The target is a DUF2778 domain-containing protein from Xanthobacter tagetidis: MARERDAYGDLATRDADKDHVPWAKADVALPTPGSGYAVYDIVGQTVYMPNGDRLEAHSGYGKMFDDPRHVSKRMVGPTPPNTYNLVMREALFHGVEAIRMHPVEKDKMFGRDGILTHSYLLGPRGDSNGCVSFRDYEKFLAAFKRGEVKQLIVVAELANPPAPANPLLAWLSGNKR

The starting design is a 76-residue minibinder: PTVAEIIDYFDVDPADVTGGSEASRALLSLLRQRMAVVDDYDRNDLSEEEQERYMSRFIDLDQEYQRKRDAARAAQ

The predicted pose of the binder on its target:
Amino acid sequence: MARERDAYGDLATRDADKDHVPWAKADVALPTPGSGYAVYDIVGQTVYMPNGDRLEAHSGYGKMFDDPRHVSKRMVGPTPPNTYNLVMREALFHGVEAIRMHPVEKDKMFGRDGILTHSYLLGPRGDSNGCVSFRDYEKFLAAFKRGEVKQLIVVAELANPPAPANPLLAWLSGNKR
Amino acid sequence: PTVAEIIDYFDVDPADVTGGSEASRALLSLLRQRMAVVDDYDRNDLSEEEQERYMSRFIDLDQEYQRKRDAARAAQ
Repeated sequence: MARERDAYGDLATRDADKDHVPWAKADVALPTPGSGYAVYDIVGQTVYMPNGDRLEAHSGYGKMFDDPRHVSKRMVGPTPPNTYNLVMREALFHGVEAIRMHPVEKDKMFGRDGILTHSYLLGPRGDSNGCVSFRDYEKFLAAFKRGEVKQLIVVAELANPPAPANPLLAWLSGNKR
Repeated sequence: PTVAEIIDYFDVDPADVTGGSEASRALLSLLRQRMAVVDDYDRNDLSEEEQERYMSRFIDLDQEYQRKRDAARAAQ
């Protein structure tokens, strides 16, 4: 078999070329005030907020943690790339006001469902069963409750992420970790 | 699955789950229960609510594992 499009998502080579990644890099516009969405970059471990905040977030468990190669792995893979409509969960999830993530493209979920946003629940580095797990979840939750974020766009990796914040500038902005 | 496969799957410190102590056996049992949750999840067509319950069970077992591991390490 020369090619298996379904296994890689595009027609790029499937050999052992270490510079090739099996996921598409996304050219998604970062949010601005009033845009109504946030962007989660799995490789970048970052959720970009409409107000310009960059929140540390993770998905996936164990060896699959933050690795987009494993987004099809049920229960343990990172969050599948998709656009998600956000709805507050009716009851607390492990004591957290979790937010339900309802995919726009249901056929790109690999049979996975029940994905939430929440604070860290599976150890100190923020592993999850595919939920988006935030270090400073209170900031994301507050923005959602204010109506600033109605959708979360999840990508494996941004094609052109903004320059990394200087650690001193990140500290001064109040985006503490 | 073998002990080695379980250690590799969950990426745990082998020292916590080997050696035959009561503490080590309890930790390994929790890992086996978590693996069973994953296996059962994979074999079924589950609703959104059912998938949340499986994730909730996995979280409960992991948190119990962490509590017991920390207690065992503190006793050393």

The site is mostly loops. It includes the target's aromatic and hydrophobic Y61, M75, F93 and L122, along with the basic K63, R74, R89 and R100. All structures and binding outcomes here are computed, and none has been checked by experiment.

Does I59→Y disrupt association with the target? I59, on binder helix 3, rests against target F93, H94, L121 and L122. Yes, association is predicted to be badly disrupted. The tyrosine loses F93, and binder Q63 loses its hydrogen bond to the target's L121 backbone. The ring is probably too bulky here.

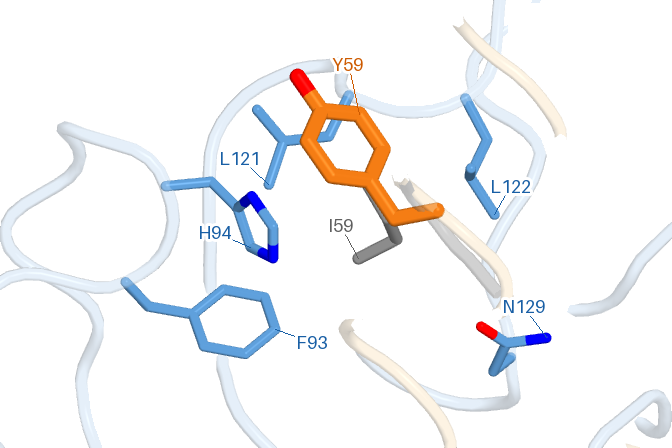
I59→Y beside target F93, H94, L121 and L122, with the old side chain gray, the new one orange and target residues blue. Throughout, dashed lines are the polar contacts of just the one model drawn; the text goes by what most predictions agree on, which may be fewer bonds.

Is a colleague right that D11→N/E52→D binds more poorly than the working design? Loop residue D11 grazes target K63, while E52 on helix 3 forms salt bridges with target R89 and R100. Yes, predicted binding is far poorer. N11 meets target G62 and K63, and D52 keeps both bridges but loses contact with target G114. Shorter reach may matter, though either substitution could be responsible.

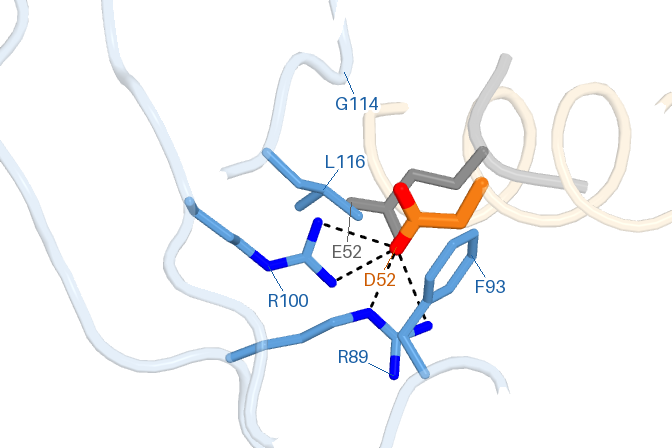
E52→D with target R89, F93, R100 and G114.

Would E52→A alone, removing the acid that pairs with those arginines, bind less well? Yes, much less well in the model. Alanine touches only target F93, and the pose shifts, suggesting that the salt bridges help anchor helix 3.

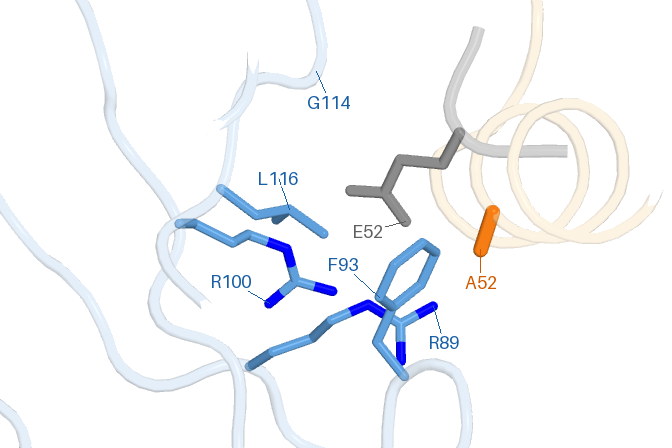
E52→A with target R89, F93, R100 and G114.

How is binding affected by E48→S/S56→P? On helix 3, E48 pairs with target R100 and hydrogen-bonds to target H102, while S56 hydrogen-bonds to target H94. Predicted binding falls sharply. All three interactions disappear, and proline may also distort the helix, so the cause is hard to isolate.

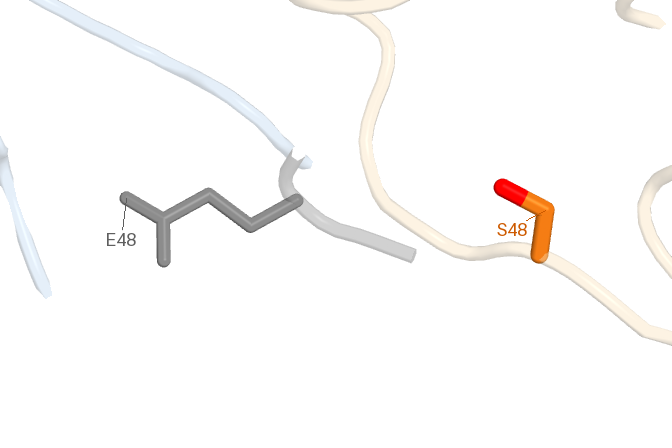
E48→S, with the old binder laid onto the new pose and no target residue near enough to draw.

Consider Q66→Y, where helix 3 only brushes target L122, G123 and P124. Does it raise, lower or preserve binding? It raises predicted binding, and this mutant becomes the working design. The ring lies against G123 and P124, plausibly because glycine and proline offer a good surface for a flat aromatic. Binder Y9 also gains a backbone hydrogen bond with target K63.

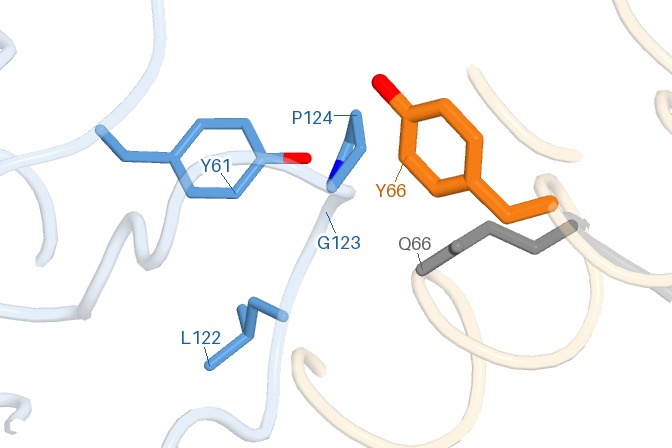
Q66→Y with target L122, G123 and P124.

Should I worry that R34→M/M55→Q/I59→V might wreck binding? R34 on helix 2 hydrogen-bonds to target Y61, M55 on helix 3 touches target G114 and N129, and I59 sits by target H94 and L122. No, binding is expected to improve, and all three carry forward. M34 packs against Y61, Q55 hydrogen-bonds to the target backbone at D113 and G114, and the smaller V59 retains H94 and L122. Any of these could contribute.

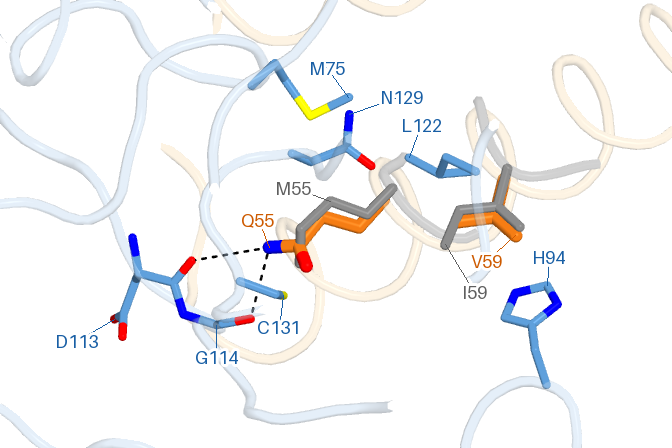
M55→Q/I59→V with target H94, D113, G114, L122 and N129.

Does M34→L/Y41→W/Y66→K disrupt association? M34 touches target Y61, Y41 on helix 2 meets target R74 and M75, and Y66 covers target G123 and P124. Yes, modelled association weakens. L34 loses steady contact, W41 drops a backbone hydrogen bond to R74, and K66 trades ring packing for a hydrogen bond to the target's L122 backbone. The losses may add up.

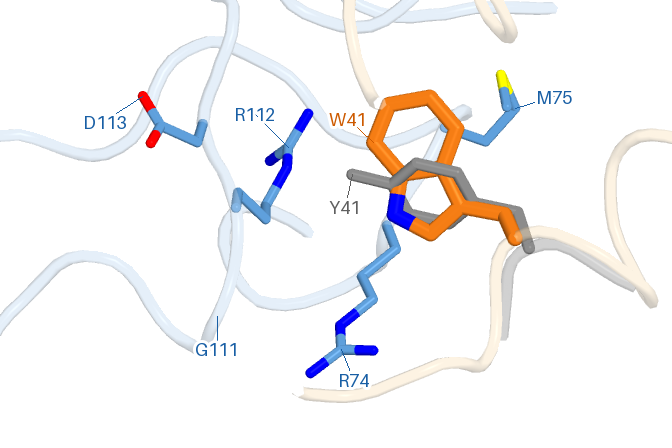
Y41→W with target R74 and M75.

Is it true that F10→M, replacing a helix 1 ring that leans on target Y61, binds more poorly? No, predicted binding is comparable, and F10 stays. Methionine still reaches Y61, so an aromatic seems dispensable. New contacts with the target's terminal K176 and R177 bring no evident benefit.

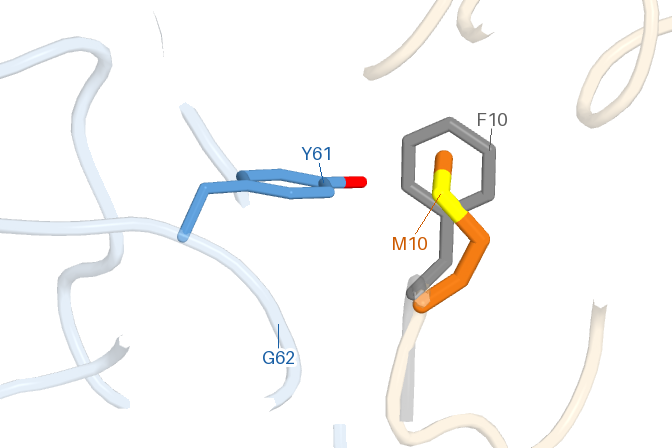
F10→M with target Y61 and G62.

Would D11→P/E48→Q bind less well? D11 now forms a salt bridge with target R125, and E48 with target R100. Yes, less well by prediction. P11 touches target Y61 and G62, and Q48 touches target D113, but both bridges are gone. Lost charge pairing is a likely cause.

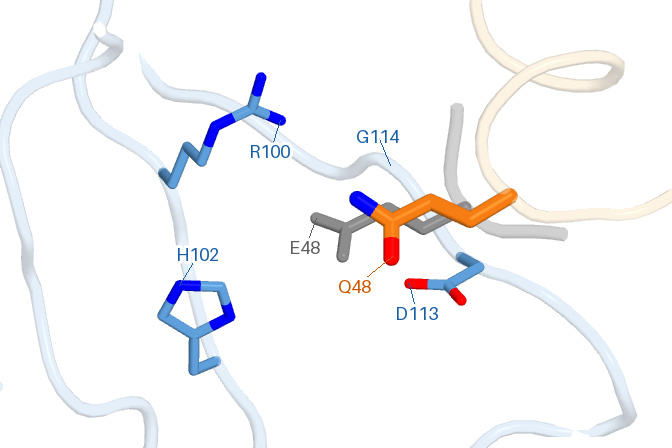
E48→Q with target R100, H102, D113 and G114.

What does S56→R, replacing the serine hydrogen-bonded to target H94, do to binding? It lowers predicted binding. Arginine hardly reaches H94, and binder E48 loses its bridge to target R100. A small polar side chain apparently fits better.

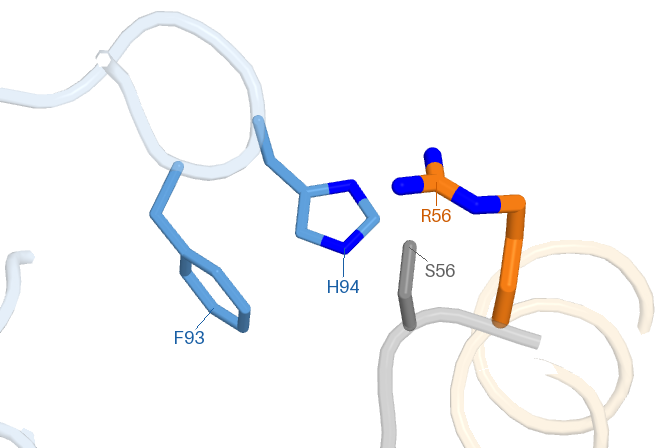
S56→R with target F93 and H94.

Consider D11→E/F58→Y/Y66→F. D11 pairs with target R125, F58 on helix 3 nestles among target Y61, L122 and N129, and Y66 covers target G123 and P124. Does binding rise, fall or hold? It is predicted to fall. Those contacts survive and Y58 adds target M75, so local packing does not explain the result, although binder Q51 and Q55 each lose a hydrogen bond to the target backbone.

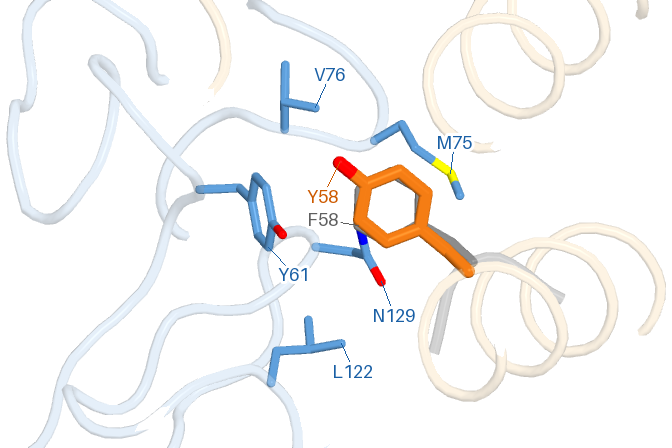
F58→Y with target Y61, M75, L122 and N129.

Is there reason to fear Y9→E/D42→V? Y9 on helix 1 packs against target M64 and V76, and D42 on helix 2 pairs with target R74. No, predicted binding stays about level, and the working design is unchanged. E9 keeps the backbone bond to target K63 and adds a salt bridge there, while V42 trades its bridge for packing and a backbone bond to R74. Gains and losses may cancel.

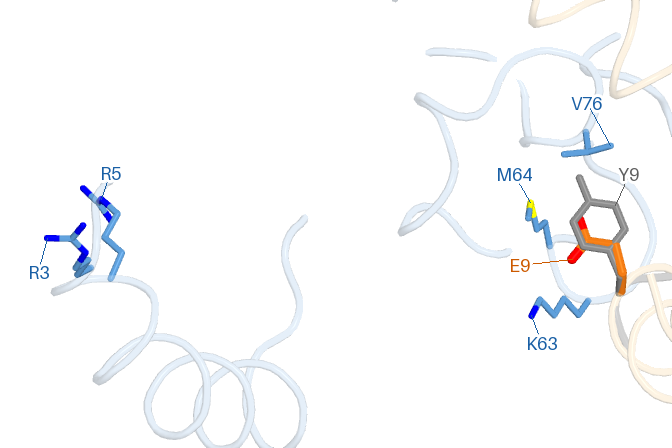
Y9→E with target K63, M64 and V76.

Does A36→S/E48→D/F58→Y disrupt association? A36 on helix 2 has no stable target contact, E48 pairs with target R100, and F58 meets target Y61, L122 and N129. Yes, computed association is weaker. S36 remains uninvolved and Y58 again adds target M75. D48 loses R100 yet stays near the target's acidic D113, perhaps leaving repulsion uncompensated.

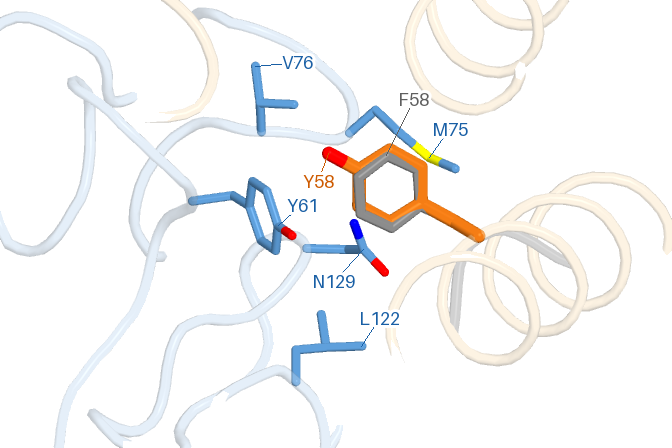
F58→Y with target Y61, M75, L122 and N129.

Would a colleague be right that D62→F binds more poorly? D62 on helix 3 hydrogen-bonds to target Y61 and the target's G123 backbone. Yes, according to the prediction. Phenylalanine touches target Y61, L122 and G123 but makes neither bond, suggesting that packing cannot replace a polar group here.

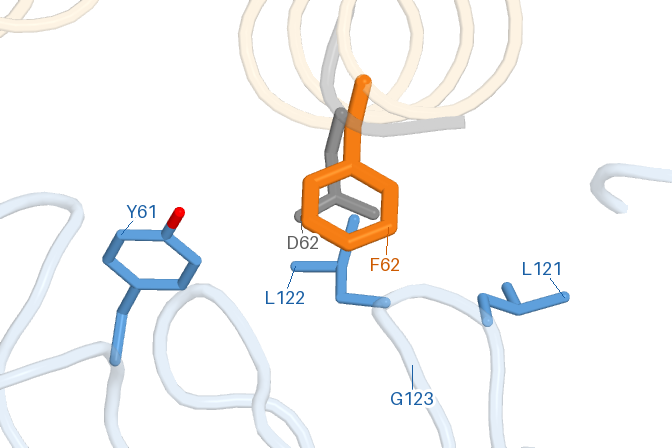
D62→F with target Y61, L122 and G123.

Would Y41→V/D62→S bind less well? Y41 rests on target R74 and M75, and D62 bonds to target Y61 and G123. No, it is predicted to bind better, and both substitutions are kept. V41 preserves the tyrosine's contacts, while S62 hydrogen-bonds to Y61 and the target's L122 backbone. Binder Q55 and V59 gain target F93. Smaller side chains may let the helices settle closer, though neither substitution is tested alone.

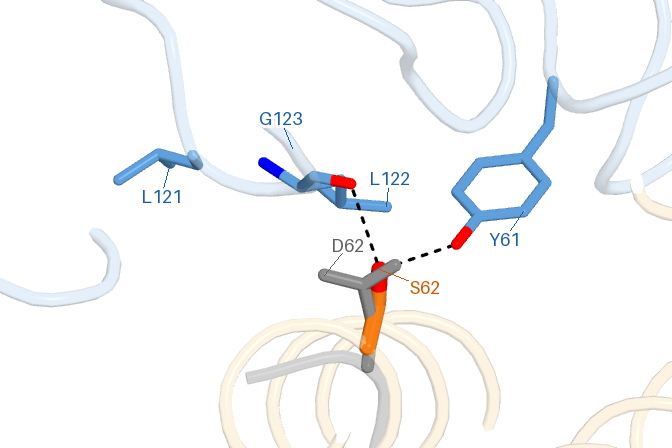
D62→S with target Y61, L122 and G123.

That mutant is the best overall, with predicted binding far better than at the start and a confidently modelled interface. It carries R34→M/Y41→V/M55→Q/I59→V/D62→S/Q66→Y: PTVAEIIDYFDVDPADVTGGSEASRALLSLLRQMMAVVDDVDRNDLSEEEQERYQSRFVDLSQEYYRKRDAARAAQ

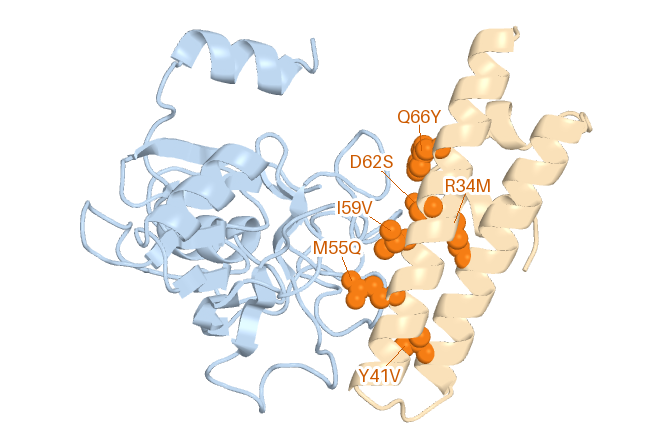
The final complex, with the target pale blue, the binder pale orange and side chains that differ from the start as orange spheres.

What does this target want from a binder? The predictions favor an interface carried by helix 3: glutamate at 52 for target R89, small polar residues at 56 and 62 for target H94 and Y61, phenylalanine at 58 and a compact aliphatic at 59 against target L122, and tyrosine at 66 over target G123 and P124. Hydrophobic residues at binder positions 10, 34 and 41 add support against target Y61 and M75, and aspartate at 11 pairs with target R125.

The predictions disfavor tyrosine at 59, phenylalanine at 62, arginine at 56 and alanine at 52. Every mutant that replaces E48 or puts tyrosine at 58 also fares worse, but always alongside other substitutions, and E48 no longer pairs with target R100 in the final model, so those cautions are less certain.